Q: What is the target here, and what is being designed against it? The target sequence is: MLTLDSRLDVMNRLGRAMADPTRSRIILTLLDHPAYPAELARDLELTRSNVSNHLACLRDCGIAVAVSEGRQSRYEIADAHLARALTALVKVTLAVDESAPCLDPACSVPGCGDAEGAA
The starting nanobody, the first parent, is: QVQLQESGGGLVQAGGSLRLSCAASGNTDIINNTGWYRQAPGKERELVASILFDGDTGYADSVKGRFTISRDNAKNTVYLQMNSLKPEDTAVYYCAADSHVGLTWEGGRARYMRYWGQGTQVTVSS

Predicted complex (target, then binder):
Amino acid sequence: MLTLDSRLDVMNRLGRAMADPTRSRIILTLLDHPAYPAELARDLELTRSNVSNHLACLRDCGIAVAVSEGRQSRYEIADAHLARALTALVKVTLAVDESAPCLDPACSVPGCGDAEGAA
Amino acid sequence: QVQLQESGGGLVQAGGSLRLSCAASGNTDIINNTGWYRQAPGKERELVASILFDGDTGYADSVKGRFTISRDNAKNTVYLQMNSLKPEDTAVYYCAADSHVGLTWEGGRARYMRYWGQGTQVTVSS
């Protein structure tokens, strides 16, 4: 049985990981197949150091694991059920009203509170 | 740990049909991607068809319209129905499975798959 604190920790950890567009591109690649840092850098047109920093974050957050293969580590999504959850998440269609964006400056969700044309 | 066992291979005349079975045992709850692969003599192992945990399927162009992949969750078994067989379909057929999802055809490449069956020979005579 999961406590409320435990459930909040998982939700916040996943949310922080997915809030970065580059890290999300890496998560989506790993969802499709395991990958080496060099492959991620090449395929996503990122620097090796940028990829390494994001992979360290994903590993430290428990979203990805590294499997040693000689000189390189091969990364994959850490858990098969997490992979299923991420698949379901990317199939969601959010009912966003583009004509009425969130303009609450106190909201910390990326893109919320960012008013264009505010003079 | 997951164990896979193929069955249903054999000799068939061109134009005929076969159904291959891939029975999974062990920790089958972690399987998100199952594929059928084939390897002709002197060739590399190639993905023929795939099925994901949610039922999505994919096929190689060379078999579209002739082969159908399906799954029976009660039996933990994935099938490959092969119709209108041609001599060029002659190969050892393998099933493989893994816990990554394989949302694109790239994700089903043989080098990404962890669990493999022993293979079953399919021979199509002219």
């Amino acid at each position: 049985m999961l406590t409320l604190d435990s459930r909040l920790d998982v939700m916040n950890r996943l949310g922080r990981a997915m809030a970065d567009p580059t890290r999300s591109r890496i998560i989506l690649t790993l969802l499709d197949h395991p990958a080496y840092p060099a492959e991620l850098a090449r395929d996503l047109e990122l620097t090796r150091s940028n990829v390494s920093n994001h992979l360290a974050c994903l590993r430290d957050c428990g979203i990805a694991v590294a499997v040693s293969e000689g000189r390189q580590s091969r990364y994959e999504i850490a858990d098969a059920h997490l992979a299923r959850a991420l698949t379901a998440l990317v199939k969601v269609t959010l009912a966003v009203d583009e004509s009425a964006p969130c303009l609450d400056p106190a909201c910390s969700v990326p893109g919320c509170g960012d008013a264009e044309g505010a003079a | 740990q997951v164990q896979l066992q193929e069955s249903g291979g054999g000799l068939v005349q061109a134009g005929g049909s076969l159904r291959l079975s891939c029975a999974a045992s062990g920790n089958t709850d972690i399987i998100n991607n199952t594929g059928w692969y084939r390897q002709a003599p002197g060739k590399e192992r190639e993905l023929v068809a795939s099925i994901l945990f949610d039922g999505d399927t994919g096929y190689a162009d060379s078999v579209k319209g002739r082969f159908t992949i399906s799954r029976d969750n009660a039996k933990n078994t994935v099938y490959l129905q092969m119709n209108s067989l041609k001599p060029e379909d002659t190969a050892v057929y393998y099933c493989a499975a893994d816990s990554h999802v394989g949302l694109t055809w790239e994700g089903g490449r043989a080098r990404y798959m962890r669990y493999w069956g022993q293979g079953t020979q399919v021979t199509v005579s002219s």

A: The target is CmtR from Citricoccus sp. NR2, a transcriptional regulator that senses cadmium and lead; the chain shown may be one domain of it. The binder is a nanobody, numbered sequentially along its chain. The structures are computed models, and each verdict below comes from predicted interface scores, not from measured affinities.

Q: Where on the target does the parent sit?

A: On a mostly helical surface with three kinds of ground. Target residues L31, A80, A83 and T87 offer small or greasy patches, with H33 and P34 on a nearby loop. D32, E39 and E76 are acidic, while R74, R84 and K91 are basic. The binder's CDR1 works around A80, H81 and R84, CDR2 around R84, T87 and K91, and CDR3 covers the rest.

Q: Take the mutant with D29I in CDR1 plus V101A and Y112G in CDR3. How does it fare?

A: It is predicted to weaken binding greatly, so the parent stays. In the parent, D29 forms a salt bridge with target R84 and a hydrogen bond to H81, V101 packs against L31 and A83, and Y112 covers H33 and P34. The mutant's pose is too uncertain to read new contacts. Probably the loss of a charge and of two side chains' bulk hurts, but the shares can't be separated.

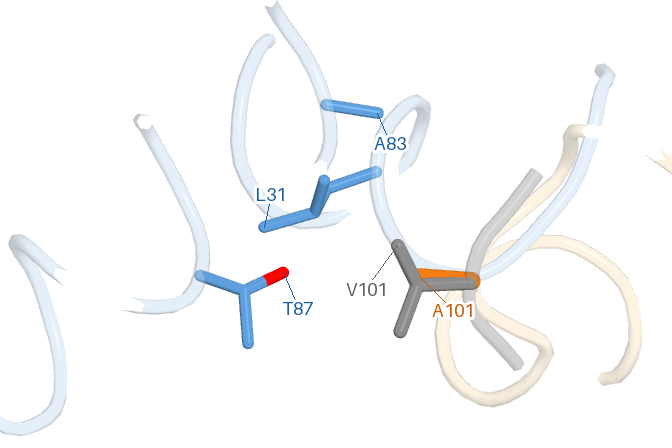
V101A laid onto the parent's pose, near target residues L31, A83 and T87, with the old side chain gray, the new one orange and the target blue. Throughout, dashed lines are the polar contacts of just the one model drawn; the text counts only contacts that most of the models share.

Q: What about F53L in CDR2 with R114Q in CDR3?

A: Computed binding goes down by a large margin, and neither substitution is kept. F53 lies over target R84 and T87 in the parent, and R114 forms a salt bridge with E76. The mutant again has no trustworthy pose. Glutamine has no charge to offer E76, and leucine lacks an aromatic ring; either could matter.

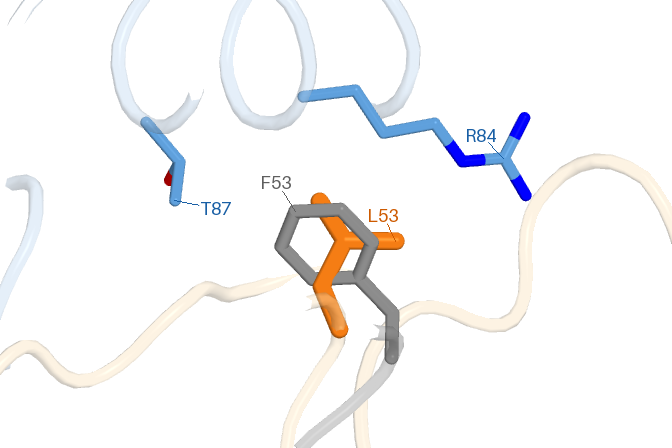
F53L beside target residues R84 and T87.

Q: And H100N with R111S, both in CDR3?

A: This one comes out behind in the prediction, plainly though not drastically, and the parent is unchanged. H100 packs against target H33 and P34; N100 keeps only P34. R111 loses its salt bridge with E39, and S111 instead makes a backbone hydrogen bond to R74. The smaller, uncharged side chains likely give up contact and charge pairing.

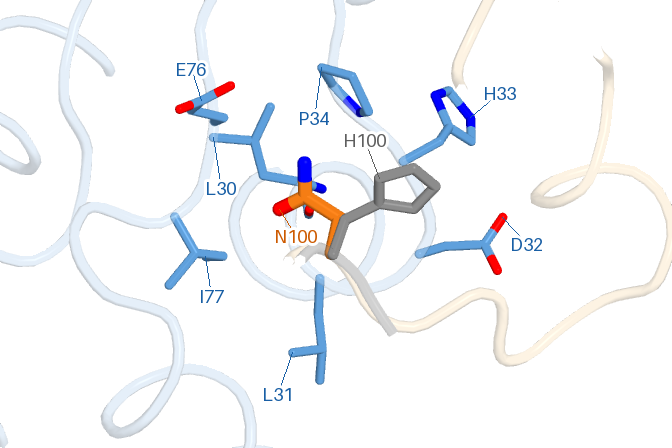
H100N near target residues L30, L31, D32, H33, P34, E76 and I77.

Q: Next, I31V in CDR1, F53S in CDR2 and S99F in CDR3?

A: Predicted affinity decreases sharply, so all three are dropped. V31 keeps the backbone hydrogen bond to target R84. F99 packs against E76 as well as A80, and V101 picks up T87. S53, however, has only a slight contact with R84 where F53 covered R84 and T87. That lost aromatic surface is a plausible cause, though the trial doesn't isolate it.

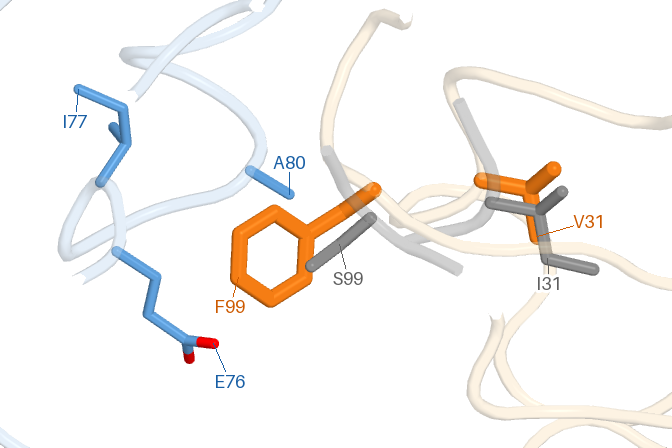
S99F and I31V near target residues E76, I77 and A80.

Q: How does N32H in CDR1 do alongside D54N in CDR2 and G102T in CDR3?

A: It is predicted to diminish binding severely, and the parent carries on. N32 hydrogen-bonds to the backbone of target A80 and to R84, D54 forms a salt bridge with K91, and G102 pairs backbone to backbone with D32. No reliable pose shows what replaces these. Asparagine at 54 can't supply the negative charge that K91 meets in the parent, which may be part of the problem.

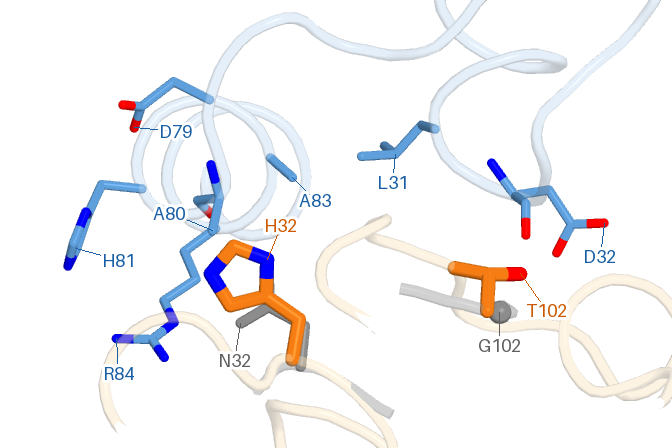
N32H and G102T laid onto the parent's pose, near target residues L31, D32, D79, A80, H81, A83 and R84.

Q: Now two prolines in CDR3, G102P and A110P?

A: Computed binding goes up, and both substitutions enter the parent. The contacts alone don't explain it: P102 gives up the backbone pairing with target D32 and only grazes L31 and D32, D56 loses its salt bridge with K91, and T104 no longer packs on D32. In return, V101 reaches T87 and L103 packs on D32. A110 touches nothing steadily before or after. Proline stiffens a chain, so a better-held loop is a reasonable guess, but the two aren't tested apart.

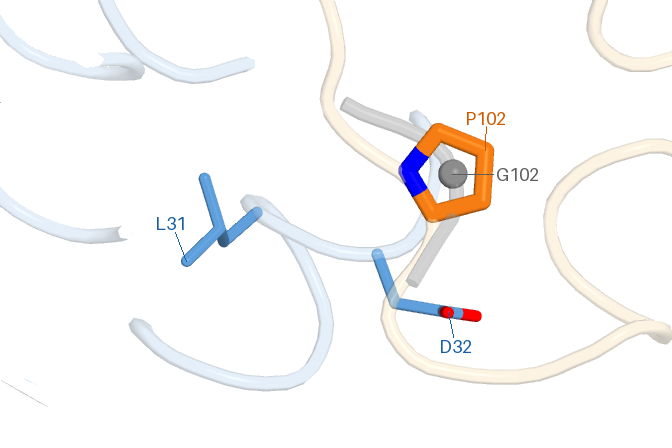
G102P near target residues L31 and D32.

Q: From that parent, T28I in CDR1 with R111K and R114K in CDR3?

A: Predicted affinity is essentially unchanged, and the parent stays as it is. Position 28 has no steady contact either way. K111 makes only light contact with target E39 and R74 in place of the salt bridge to E39, while K114 keeps the salt bridge with E76 and is no longer listed close to the like-charged R74. D56 regains K91. Keeping the positive charges probably helps limit any loss.

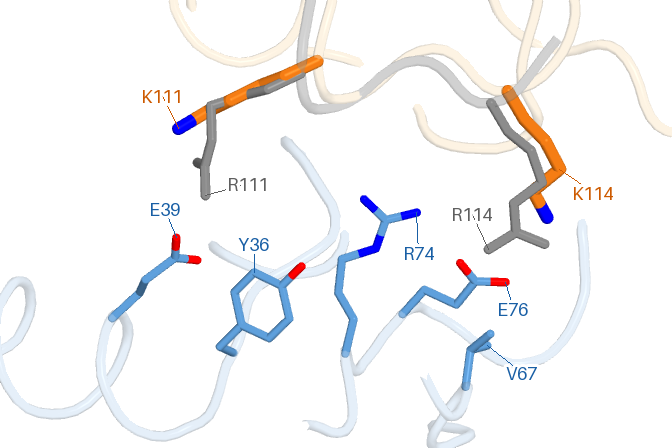
R111K and R114K near target residues Y36, E39, V67, R74 and E76.

Q: And G108A with R114K, both in CDR3?

A: Again the prediction shows no real difference, so neither is adopted. Position 108 has no steady target contact, and K114 behaves like R114, pairing with target E76 while sitting near R74. One positive charge stands in for another, which fits the flat result. The salt bridge between D56 and K91 returns here too, without a visible benefit.

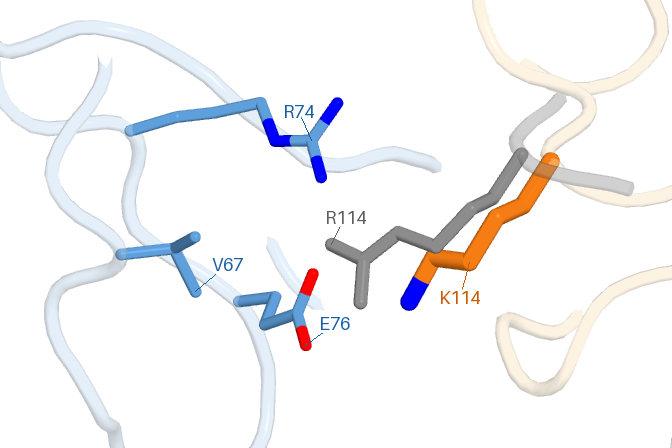
R114K near target residues V67, R74 and E76.

Q: What does F53Q in CDR2 do together with H100M in CDR3?

A: It comes out far behind in the prediction, and the parent holds. F53 packs on target R84 and T87; H100 packs on D32, H33 and P34. The mutant's pose is unsettled, so its contacts can't be compared. Swapping two aromatic rings for flexible chains is the likely liability, with no way to divide the blame.

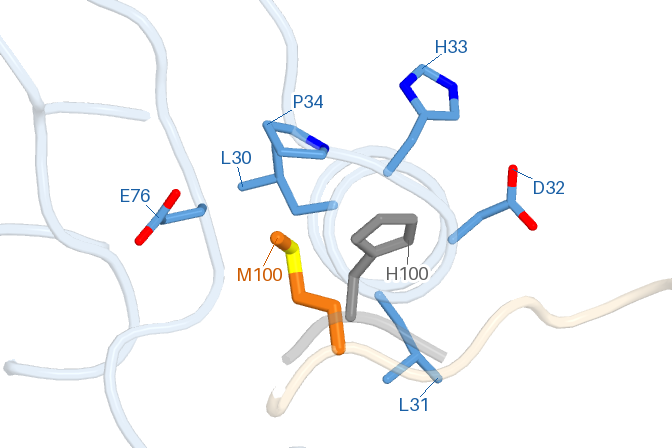
H100M near target residues L30, L31, D32, H33, P34 and E76.

Q: Consider D29Q and N32L in CDR1 with P102K in CDR3.

A: Binding is predicted to weaken by a wide margin; none of the three is kept. Q29 keeps the backbone hydrogen bond to target R84 but loses the one to H81. L32 still packs on R84, yet both hydrogen bonds made by N32 vanish, as expected for a side chain that can't form them. K102 grazes D32, and V101 loses A83. Regained contacts from D56 to K91 and T104 to D32 don't rescue it.

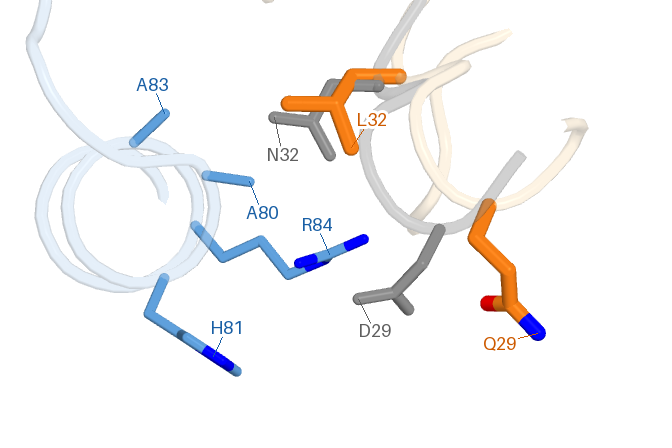
N32L and D29Q near target residues A80, H81, A83 and R84.

Q: T28I in CDR1, L52I in CDR2 and D98S in CDR3?

A: Computed binding stays level, and the parent is retained. None of these positions has a steady target contact before or after, which fits the lack of change.

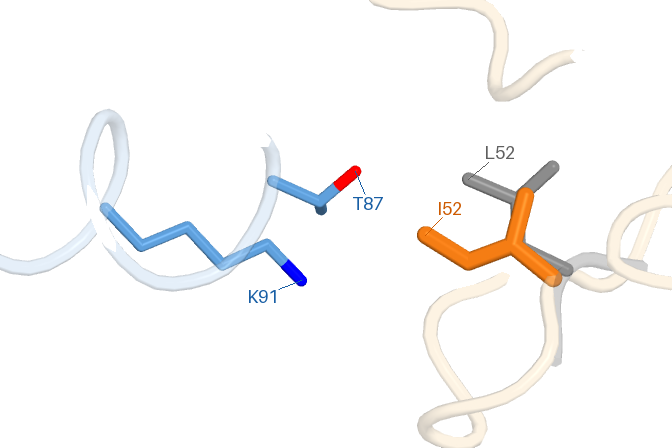
L52I near target residues T87 and K91.

Q: What of V101T and T104A in CDR3?

A: Predicted affinity decreases, a plain loss, so the parent stands. T101 keeps the backbone pairing with target L31 and gains a hydrogen bond to T87, but V101's packing on L31, A83 and T87 is gone. A104 keeps its backbone hydrogen bond to D32 and loses the side chain's. A polar group in a greasy spot, and a missing one beside an acid, both look unfavorable.

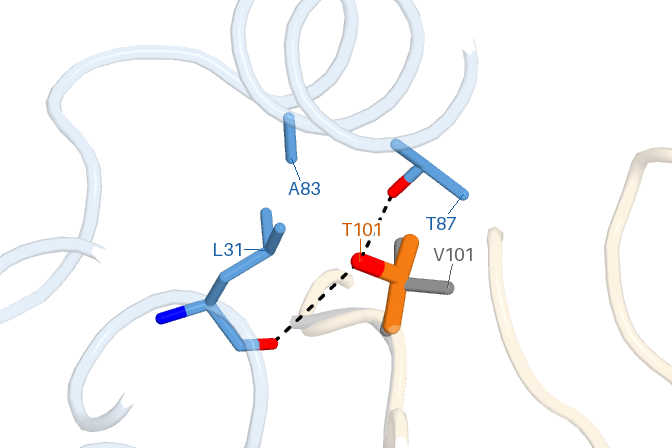
V101T near target residues L31, A83 and T87.

Q: And L103G with T104V, next to each other in CDR3?

A: This mutant is predicted to weaken binding heavily, and is set aside. G103 keeps the backbone hydrogen bond to target D32 but loses the packing on L31 and D32. V104 loses both of T104's hydrogen bonds to D32. Elsewhere R111 drops E39 and Y112 drops H33, while D56 gains K91. Removing leucine's bulk and threonine's polar group probably both cost something.

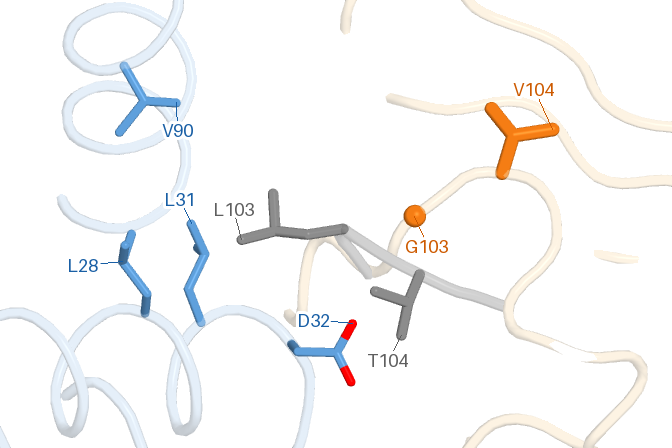
L103G and T104V near target residues L28, L31, D32 and V90.

Q: I30L and N32Q, both in CDR1?

A: It falls far behind in the prediction, leaving the parent in place. Q32 reproduces N32's contacts with target A80 and R84 and even packs on A80. L30, though, loses I30's contact with A80, D29 loses its bonds to H81 and R84, and V101 loses A83. The longer glutamine may disturb its neighbors, but I30L could equally be responsible.

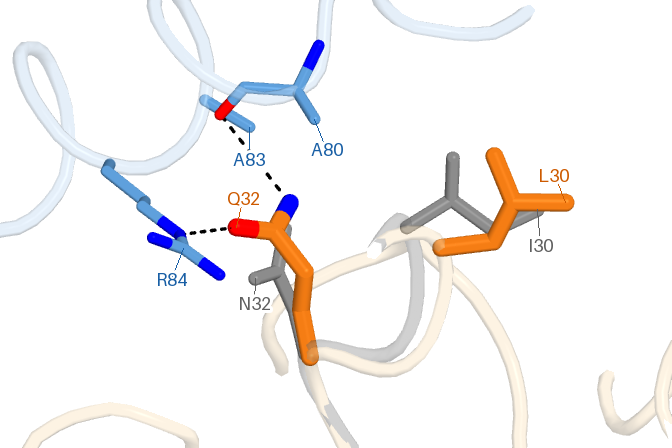
N32Q and I30L near target residues A80, A83 and R84.

Q: S99F, H100L and G107H, all in CDR3?

A: Computed binding drops steeply, and all three are rejected. There are gains: F99 adds target A83 to A80, L100 keeps H33 and P34 and adds I77, H107 hydrogen-bonds to and packs on D32, and D56 pairs with K91. But L100 loses D32, D29 loses H81, and V101 loses its packing on L31 and A83. The added bulk may displace better-placed neighbors.

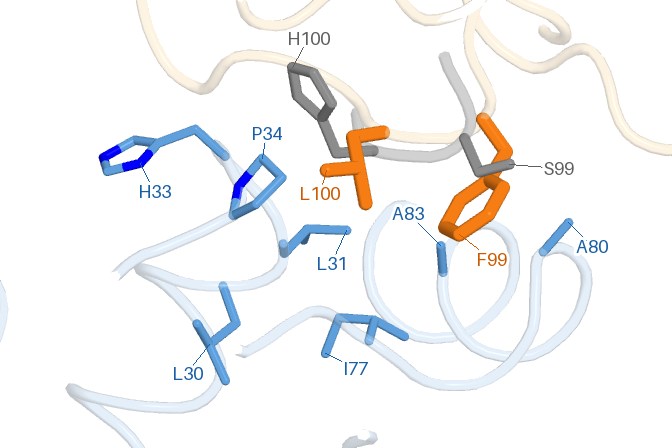
H100L and S99F near target residues L30, L31, H33, P34, I77, A80 and A83.

Q: T28I in CDR1, L52I in CDR2 and G108A in CDR3?

A: This is predicted to strengthen binding, and all three join the parent. Positions 28 and 108 still lack steady contacts, and I52 just grazes target K91. D56 regains its salt bridge with K91 and T104 packs on D32, while L103 loses its packing there. These modest shifts don't fully account for the gain, and no variant isolates a cause.

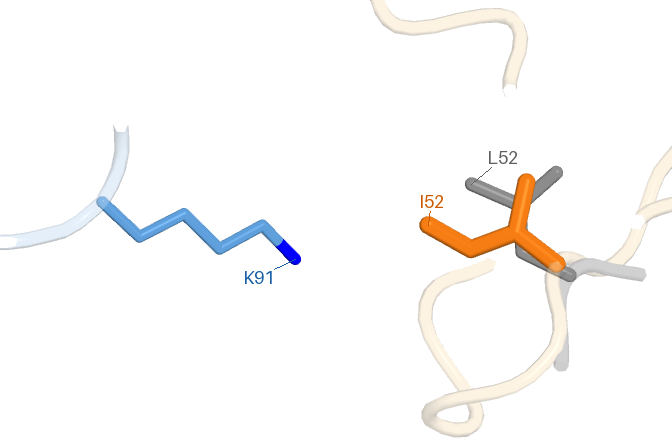
L52I near target residue K91.

Q: P102A, G107R and Y112F, all in CDR3?

A: Predicted affinity decreases by a large amount, so the parent is kept. A102 grazes target D32 as P102 did, and F112 still covers H33 and P34. R107 packs on D32 and H33 but loses G107's backbone hydrogen bond to D32. D29 also loses H81, and H100 loses D32. Arginine's size may unsettle the loop, though the contacts leave room for other causes.

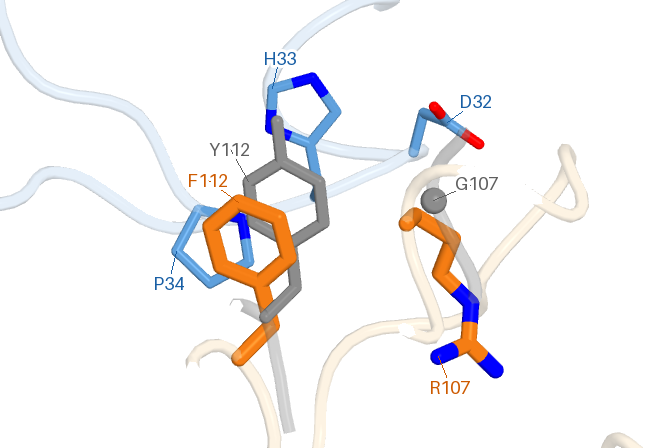
Y112F and G107R near target residues D32, H33 and P34.

Q: And D29E in CDR1, F53I in CDR2 and Y112L in CDR3?

A: It comes out well behind in the prediction, and none is carried forward. E29 keeps the backbone hydrogen bond to target R84 but loses H81, I53 keeps R84 but loses T87, and L112 keeps H33 but loses P34. G107's backbone bond to D32 goes too. D54 packing on K91, and R114 no longer crowding R74, don't compensate. Two lost aromatic rings are a likely factor.

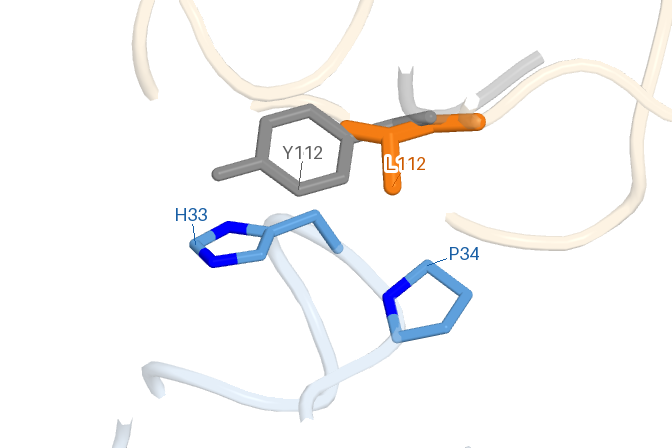
Y112L near target residues H33 and P34.

Q: Which design is best overall, then?

A: The parent carrying T28I, L52I, G102P, G108A and A110P, predicted to bind far more strongly than the start. Its sequence is: QVQLQESGGGLVQAGGSLRLSCAASGNIDIINNTGWYRQAPGKERELVASIIFDGDTGYADSVKGRFTISRDNAKNTVYLQMNSLKPEDTAVYYCAADSHVPLTWEGARPRYMRYWGQGTQVTVSS

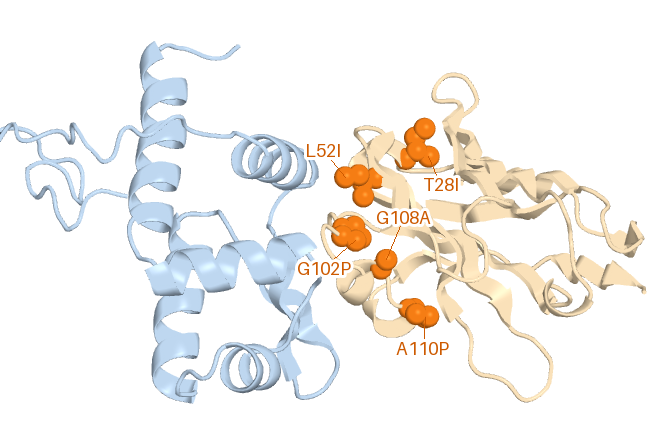
The whole final complex, with the target pale blue, the binder pale orange and the side chains that differ from the start as orange spheres.

Q: What does this target want from a binder?

A: The predictions favor aromatic side chains at F53, over target R84 and T87, and at H100 and Y112, around H33 and P34; every replacement tried there sits in a losing mutant. They favor D29 and N32 for hydrogen bonds near A80, H81 and R84, a greasy V101 against L31, A83 and T87, and T104 for D32. Acids at 54 and 56 suit K91, though the D56 contact comes and goes without tracking the outcome. At 114 a positive charge suits E76, and lysine serves as well as arginine; at 111 lysine is also tolerated.

What to avoid is bulk at S99 or G107, and polar or shrunken side chains at V101. Most of these lessons come from substitutions made together, so they are leanings, not proofs. Both gains came largely from positions with little or no direct contact, which suggests that tuning the loops and framework around a good set of contacts can pay off when replacing the contacts doesn't.